Engineer: The target is a phage protein from Erwinia tracheiphila, with this sequence: MPAKLLMKEILQVTPDSKAELVIWEVDPAVKTSNHKYKYRLAYIVSNTCVVRYDNEAGKGDHKHIGDTEVKTIFTTVQQLLKDFWTDVKIFQR

The starting binder is this nanobody: QVQLVESGGGSVQPGGSLRLSCVVSGYSISNFYVGWFRQVPGKGLEWVSGILLMVDETYYADSVKGRFTISQDNAKNTVYLQMNSLKPEDTAMYYCAAHLLVLPPYRYGQYWGKGTQVTVSS

This is the structural model for those sequences.
């Protein structure tokens, strides 16, 4: 079954910051994630990616906050987006 | 079908207040970013304010910070822009725009309202 694109968007949050959001539903599942979604969510401030969630590159579900990489747990696309925006909110402080 | 309807525009004197509403119909707004934009004839769109609805995080242009407040009422699928201490330079057509993710099936869309006029003059 080919991949199904669920989201591929650039959201301009402010003039100086944006979110790049890519989510696919895939079959077979991503090798290291035990679910059928492949994603890359990035929050970019003045051309620097400061928050990223992805399950690409064979590392399973994880996030990058600045230079820190942390494993994450996937449940739903809605929760993934909420977790991403929560870290965006925390970064703004 | 998703529709955005702005309301609450009108004419006021400088120093007055107005509250704009952006009602989103067709879908829940819990997964959305909503922005307010304005346009003076002959000029481009100017971003005014935005809100990340899932986390209730708000943003403002420097020109309106301290005077305008964006907020949401999720039960009513409505985003508000409270505009206080209005100035003649706030005169513009005001638009709301939304980025929506519709939960199952996952469908994405960007939507704009038709605008509501705000006029600030003596």
């Amino acid at each position: 079954m080919p991949a199904k694109l669920l989201m591929k968007e650039i959201l301009q949050v402010t003039p100086d910051s944006k979110a790049e959001l890519v989510i696919w539903e895939v079959d077979p599942a991503v090798k290291t994630s035990n679910h059928k979604y492949k994603y890359r969510l990035a929050y970019i401030v003045s051309n620097t990616c400061v928050v990223r969630y992805d399950n690409e590159a064979g590392k399973g579900d994880h996030k990058h906050i600045g230079d820190t990489e942390v494993k994450t747990i996937f449940t739903t696309v809605q929760q993934l987006l909420k977790d991403f925006w929560t870290d965006v909110k925390i970064f703004q402080r | 079908q998703v529709q955005l309807v702005e309301s609450g525009g009108g004419s006021v004197q400088p120093g007055g207040s107005l509250r704009l509403s952006c009602v989103v119909s067709g879908y829940s707004i819990s997964n959305f970013y909503v922005g307010w934009f304005r346009q003076v004839p002959g000029k481009g769109l100017e971003w005014v304010s935005g809100i990340l609805l899932m986390v209730d995080e708000t943003y403002y242009a420097d020109s309106v910070k301290g005077r305008f407040t964006i907020s949401q009422d999720n039960a009513k699928n409505t985003v508000y822009l409270q505009m206080n201490s209005l100035k003649p330079e706030d005169t513009a057509m005001y638009y709301c725009a939304a980025h929506l993710l519709v939960l199952p099936p996952y469908r994405y869309g960007q939507y704009w309202g038709k605008g509501t006029q705000v006029t600030v003059s003596s």

Where do they meet?

Analyst: Mainly along the target's strand residues from Leu5 to Thr14 and a helical surface from Val77 to Gln92. The nanobody's CDR1 lies against the strand, while CDR2 and CDR3 reach both surfaces. All structures and outcomes here are computed, not measured. Numbering runs sequentially along each chain, and the baseline is the best design so far.

Engineer: Replacements are all in the binder. Is weaker binding predicted with tryptophan in place of Tyr33 and phenylalanine in place of Tyr59?

Analyst: Yes, much weaker binding is predicted. Tyr33 rests on the target's Leu11 and Val13 and hydrogen bonds to Val13's backbone, while Tyr59 covers Val13, Thr14 and Gln92. The variant has no reliable placement. Both hydroxyls go and one ring grows, so the cause is unresolved.

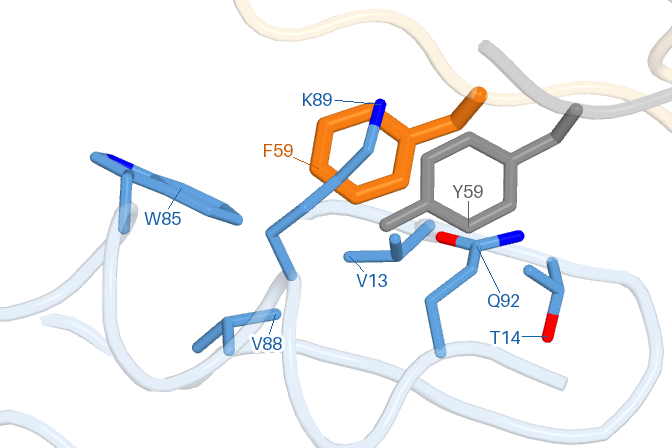
Phenylalanine (orange) in place of Tyr59 (gray), with target residues including Val13, Thr14 and Gln92 in blue. Each close-up shows one of several predicted models, with close polar atoms joined by dashes; the discussion ignores those that don't recur across predictions.

Engineer: Would tyrosine in place of Leu52 bind less well than the baseline?

Analyst: Yes, far less well, by prediction. Leu52, in CDR2, sits against the target's Trp85. With tyrosine no convincing complex forms, perhaps because the larger, polar-tipped ring suits that space poorly.

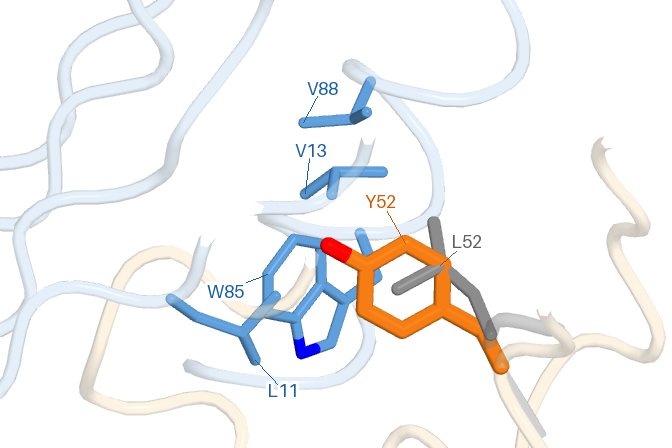
Tyrosine in place of Leu52, overlaid on the baseline near target Leu11, Val13 and Trp85.

Engineer: Tell me if arginine in place of Tyr33, with serine in place of Glu57, compromises binding.

Analyst: Yes, predicted binding is compromised. Arginine puts a charge where a ring meets the target's nonpolar Leu11 and Val13, and serine removes an acid beside its Lys89. Either could explain the now uncertain placement.

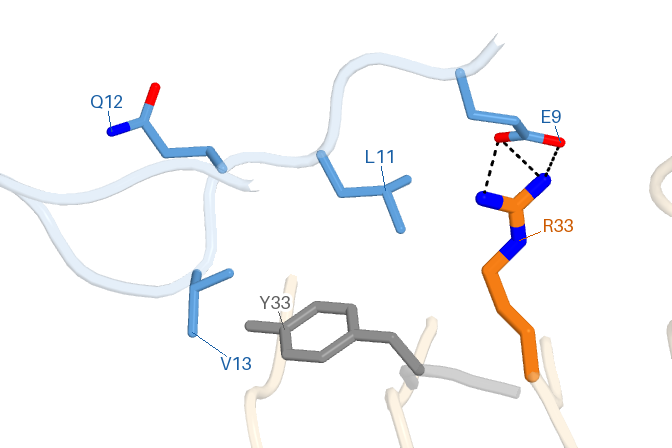
Arginine in place of Tyr33, near target Glu9, Leu11 and Val13.

Engineer: Would one anticipate a drop in predicted binding with tryptophan in place of Tyr33 and tyrosine in place of Glu57?

Analyst: Yes, far weaker binding is predicted, with no dependable pose. Tyr33's fit against the target strand may be disturbed, and the acid beside the target's Lys89 is gone. Tryptophan 33 now features in two poor variants, but never alone.

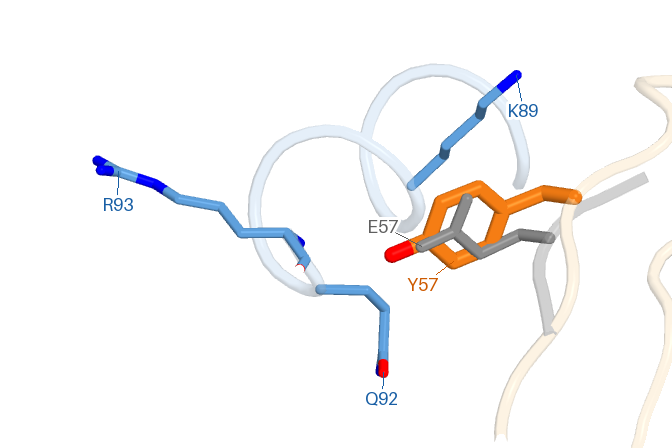
Tyrosine in place of Glu57, near target Lys89, Gln92 and Arg93.

Engineer: Would tryptophan in place of Tyr59, with tyrosine in place of Leu101, bind less well?

Analyst: Yes, much less well in the model. Tyr59 lies over the target's Val13, Thr14 and Gln92, and Leu101 of CDR3 meets its Met7. Both side chains grow, so crowding is plausible, though the pose is too doubtful to show it.

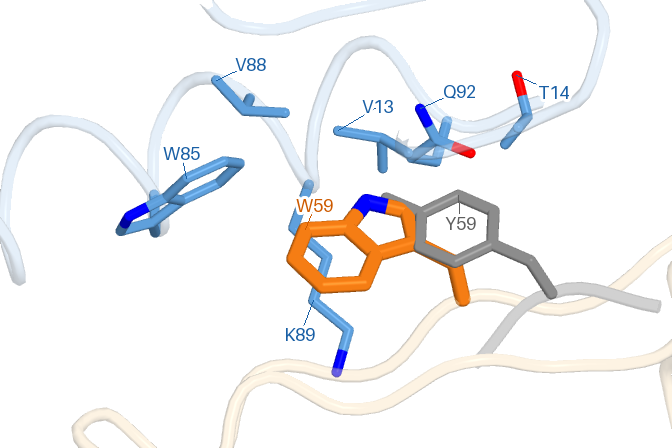
Tryptophan in place of Tyr59, near target Val13, Thr14 and Gln92.

Engineer: Tell me if aspartate in place of Glu57 compromises binding.

Analyst: It doesn't; it strengthens predicted binding. Aspartate keeps the contact with the target's Lys89 and adds a salt bridge to Arg93, so the shorter acid may place its charge better. The binder's Leu103 also gains contact with the target's Met7 and Val77. Asp57 joins the baseline.

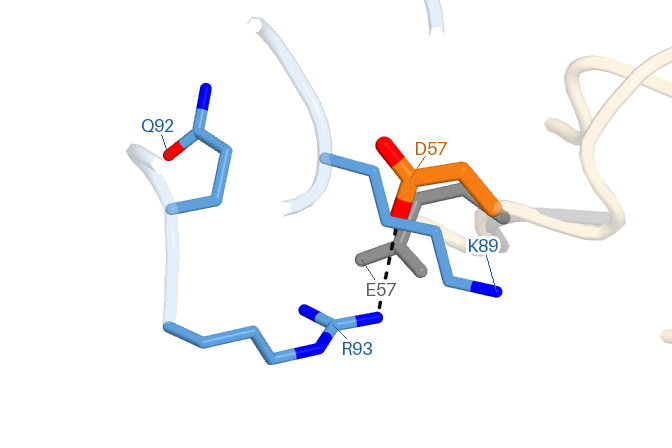
Aspartate in place of Glu57, near target Lys89, Gln92 and Arg93.

Engineer: Is weaker binding predicted with lysine in place of Val55?

Analyst: Yes, a large loss is expected. Val55 leans on the target's Trp85, and its backbone hydrogen bonds to Lys89. Lysine leaves the pose unsettled, possibly because it brings positive charge to a helix already carrying Lys82 and Lys89.

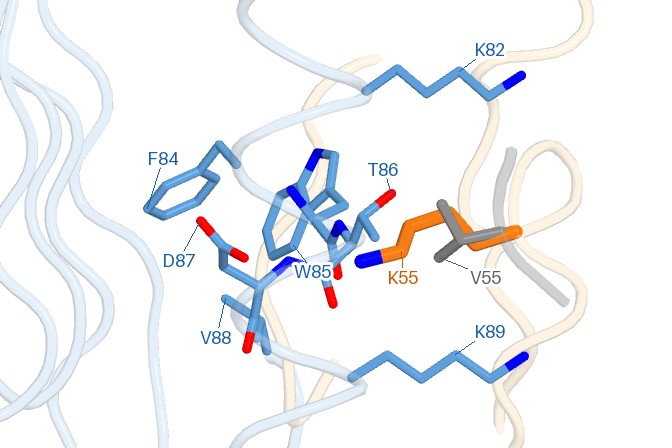
Lysine in place of Val55, overlaid on the baseline near target Lys82, Trp85 and Lys89.

Engineer: Would methionine in place of His99, with serine in place of Pro104, bind less well?

Analyst: Yes, far less well, the prediction says. Methionine still meets the target's Leu11, as histidine does. Serine grazes its Lys4 and Leu6, where proline makes no consistent contact. These contacts don't explain the drop.

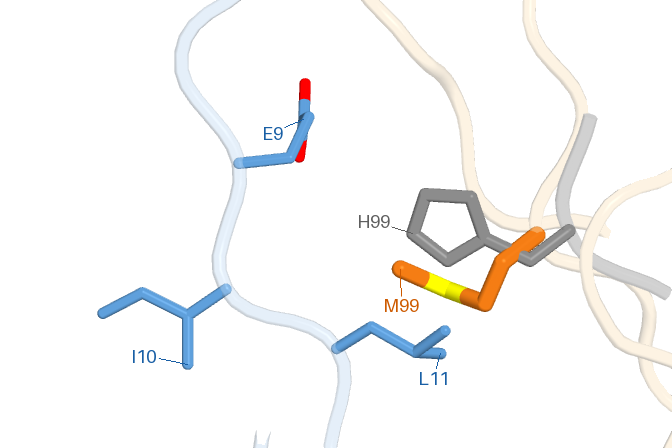
Methionine in place of His99, near target Glu9, Ile10 and Leu11.

Engineer: Tell me if proline in place of Leu100, with serine in place of Pro104, compromises binding.

Analyst: It doesn't; predicted binding improves. Neither original residue holds a consistent contact. Now Pro100 brushes the target's Glu9, and Ser104 forms a backbone-to-backbone hydrogen bond with Leu6. Moving the proline may reshape CDR3, and serine has a backbone NH that proline lacks. The binder's Met54 also gains contact with the target's Leu81. Both replacements enter the baseline, with the credit undivided, since serine 104 also appears in the previous trial.

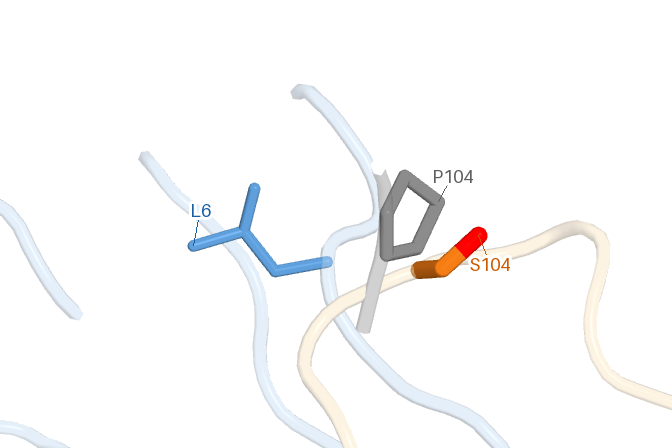
Serine in place of Pro104 beside target Leu6, with the earlier binder overlaid on the new pose.

Engineer: Would one anticipate a drop in predicted binding with glycine in place of Leu52?

Analyst: Yes, far weaker binding is predicted, without a credible pose. Glycine removes the side chain that meets the target's Trp85 and may loosen CDR2. Taken with the tyrosine trial, this suggests the position needs a medium-sized nonpolar group.

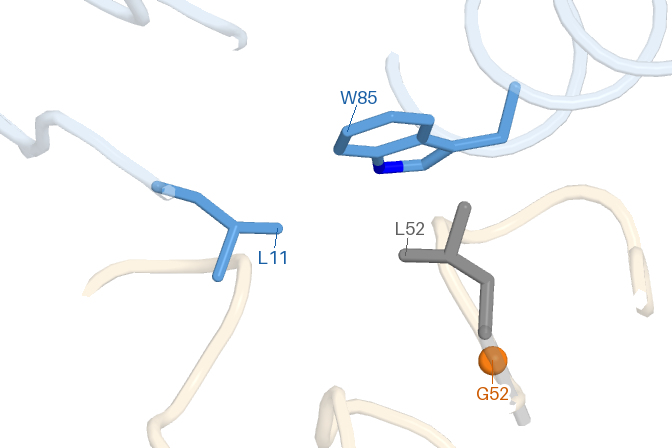
Glycine in place of Leu52, overlaid on the baseline near target Leu11 and Trp85.

Engineer: Would leucine in place of Tyr33, with isoleucine in place of Val55, bind less well?

Analyst: Yes, predicted binding falls sharply and the placement becomes unclear. Leucine cannot offer tyrosine's side-chain hydrogen bond to the target's Val13 backbone, and isoleucine adds bulk beside Trp85. Either may matter, though both are hydrophobic.

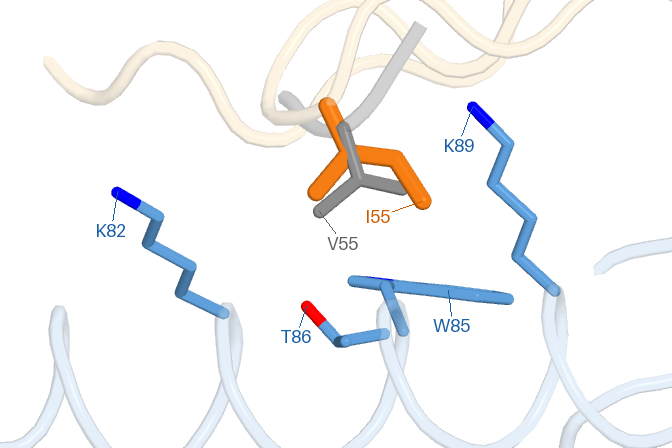
Isoleucine in place of Val55, near target Trp85, Thr86 and Lys89.

Engineer: Tell me if glutamine in place of Leu52, with isoleucine in place of Leu103, compromises binding.

Analyst: Yes, severely, as modelled. Glutamine brings a polar amide to leucine's spot on the target's Trp85, and isoleucine shifts the branching where Leu103 meets Met7 and Val77. No trustworthy pose remains. The other position 52 trials make glutamine a suspect, without isolating it.

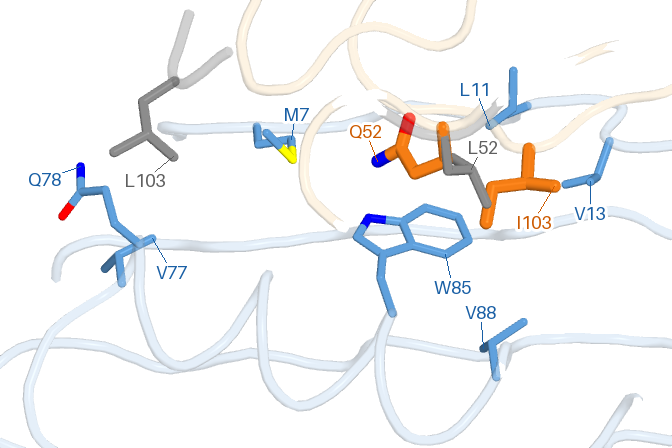
Glutamine in place of Leu52 and isoleucine in place of Leu103, overlaid on the baseline near target Met7, Val77 and Trp85.

Engineer: Is weaker binding predicted with aspartate in place of Tyr59 and isoleucine in place of Leu103?

Analyst: Yes, a steep loss is expected, again with an uncertain pose. A small acid probably cannot cover the target's Val13, Thr14 and Gln92 as the ring does. Isoleucine's fit against Met7 and Val77 could also contribute.

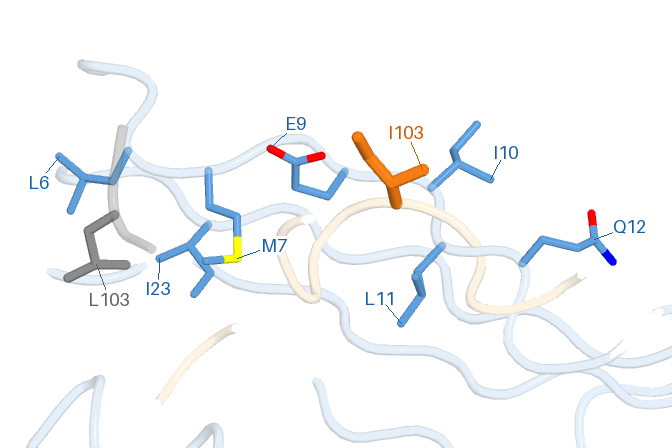
Isoleucine in place of Leu103, overlaid on the baseline near target Leu6, Met7 and Ile23.

Engineer: Would phenylalanine in place of Leu52, with histidine in place of Asp57, bind less well?

Analyst: Yes, far less well by prediction, and no clear binding arrangement emerges. Phenylalanine may crowd leucine's space against the target's Trp85, while histidine gives up the negative charge beside Lys89.

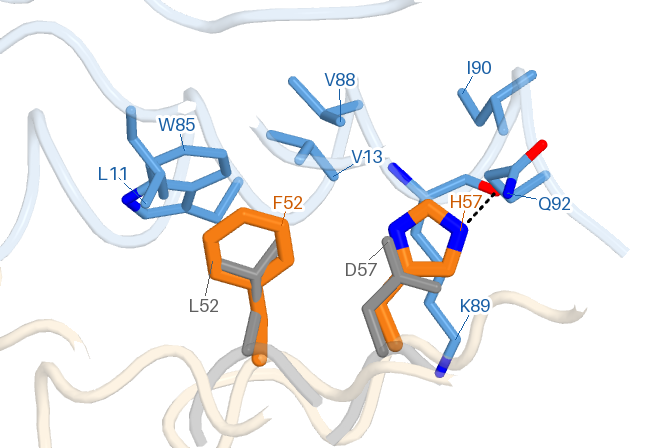
Phenylalanine in place of Leu52 and histidine in place of Asp57, near target Trp85, Val88 and Lys89.

Engineer: Tell me if glutamate in place of Met54 compromises binding.

Analyst: Yes, predicted binding is badly compromised. Met54 lies along the target's Leu81 and Lys82. An acid might seem to suit the lysine, but the pose becomes unreliable, suggesting that nonpolar packing matters more here.

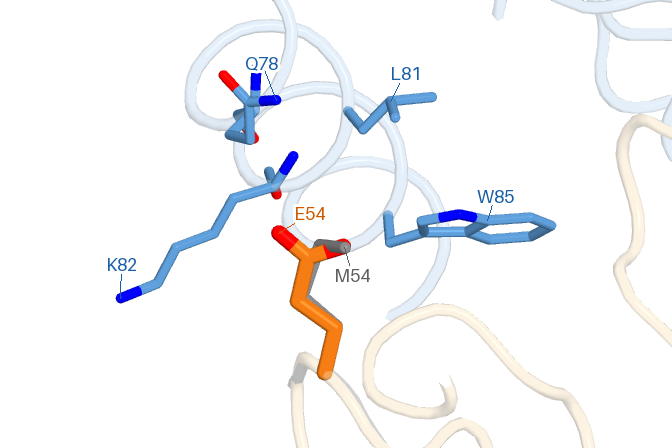
Glutamate in place of Met54, overlaid on the baseline near target Leu81, Lys82 and Trp85.

Engineer: Would one anticipate a drop in predicted binding with methionine in place of Phe32 and alanine in place of Leu103?

Analyst: No; better binding is predicted. Position 32, in CDR1, has no consistent target contact either way. Alanine trades leucine's packing against the target's Met7 and Val77 for light contact with those two, Leu6 and Ile23. Less bulk may let CDR3 settle, but the contacts don't establish why the pair helps. Both carry forward.

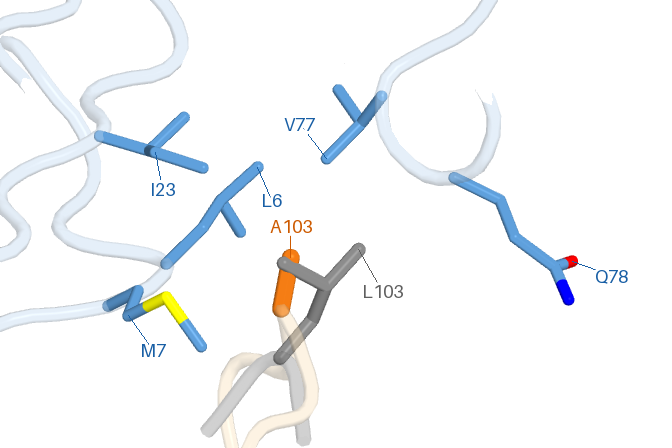
Alanine in place of Leu103, near target Leu6, Met7, Ile23 and Val77.

Engineer: Would valine in place of His99, with glutamine in place of Arg107, bind less well?

Analyst: No, about as well, by prediction. Valine keeps contact with the target's Leu11 but loses the hydrogen bond His99 now makes to Glu9. Glutamine settles against Leu5, where arginine only skims Leu5 and Lys8. The binder's Met54, Leu101 and Pro105 gain contacts with the target's Trp85, Met7 and Leu6, respectively. Gains may offset the loss, and the baseline stays.

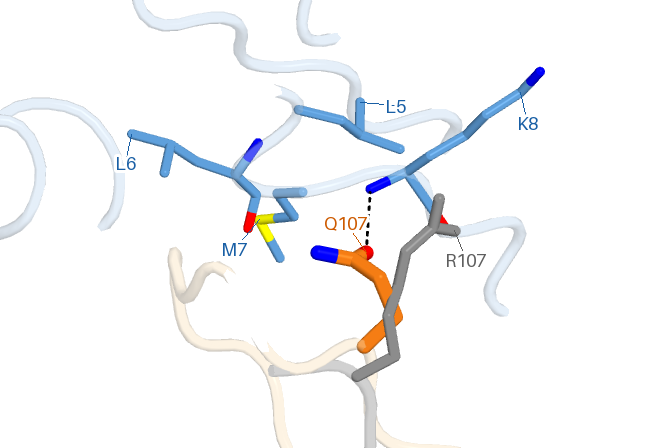
Glutamine in place of Arg107, near target Leu5 and Lys8.

Engineer: Tell me if leucine in place of Met54, with asparagine in place of His99, compromises binding.

Analyst: Yes, the predicted loss is large and the pose doubtful. Branched leucine may fit the target's Leu81 and Lys82 less well than flexible methionine. Asparagine may cover Leu11 poorly. Losing the Glu9 bond seems insufficient as an explanation, since the valine variant lacks it too.

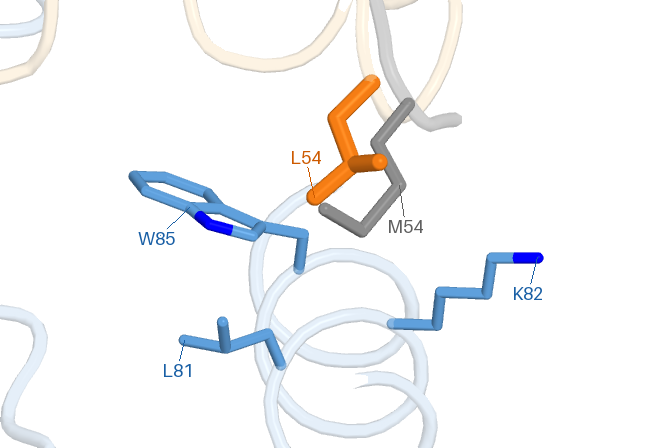
Leucine in place of Met54, near target Leu81, Lys82 and Trp85.

Engineer: Which design is best overall?

Analyst: The one carrying Met32, Asp57, Pro100, Ala103 and Ser104, with a confidently modelled interface and far better predicted binding than the start. Its sequence is: QVQLVESGGGSVQPGGSLRLSCVVSGYSISNMYVGWFRQVPGKGLEWVSGILLMVDDTYYADSVKGRFTISQDNAKNTVYLQMNSLKPEDTAMYYCAAHPLVASPYRYGQYWGKGTQVTVSS

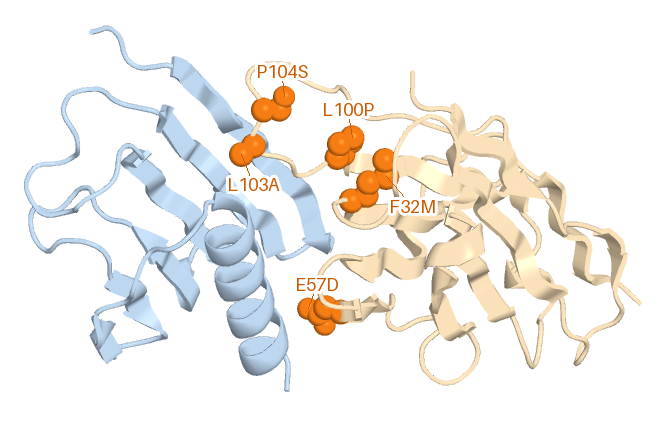
The final complex, with the target pale blue, the binder pale orange and side chains that differ from the start as orange spheres.

Engineer: What does this target want from a binder?

Analyst: Along the target strand, the predictions favor keeping the binder's Tyr33 and Tyr59 around Val13, although both are only ever replaced in pairs. Framework Trp47 covers the target's Thr14 and Pro15.

Against the helix, they favor modest nonpolar side chains: the binder's Leu52 and Val55 on Trp85, and Met54 on Leu81 and Lys82. They also favor a short acid at 57 beside the target's Lys89, though its Arg93 salt bridge does not persist in the final model.

In CDR3, His99 meets the target's Glu9 and Leu11, and Leu101 spans Leu11 and Trp85. The favored loop has proline at 100, a small residue at 103, and Ser104 bonded to the target's Leu6 backbone, each arriving as part of a pair.

The predictions argue most directly against a bulky ring or glycine at binder position 52, negative charge at 54 and positive charge at 55.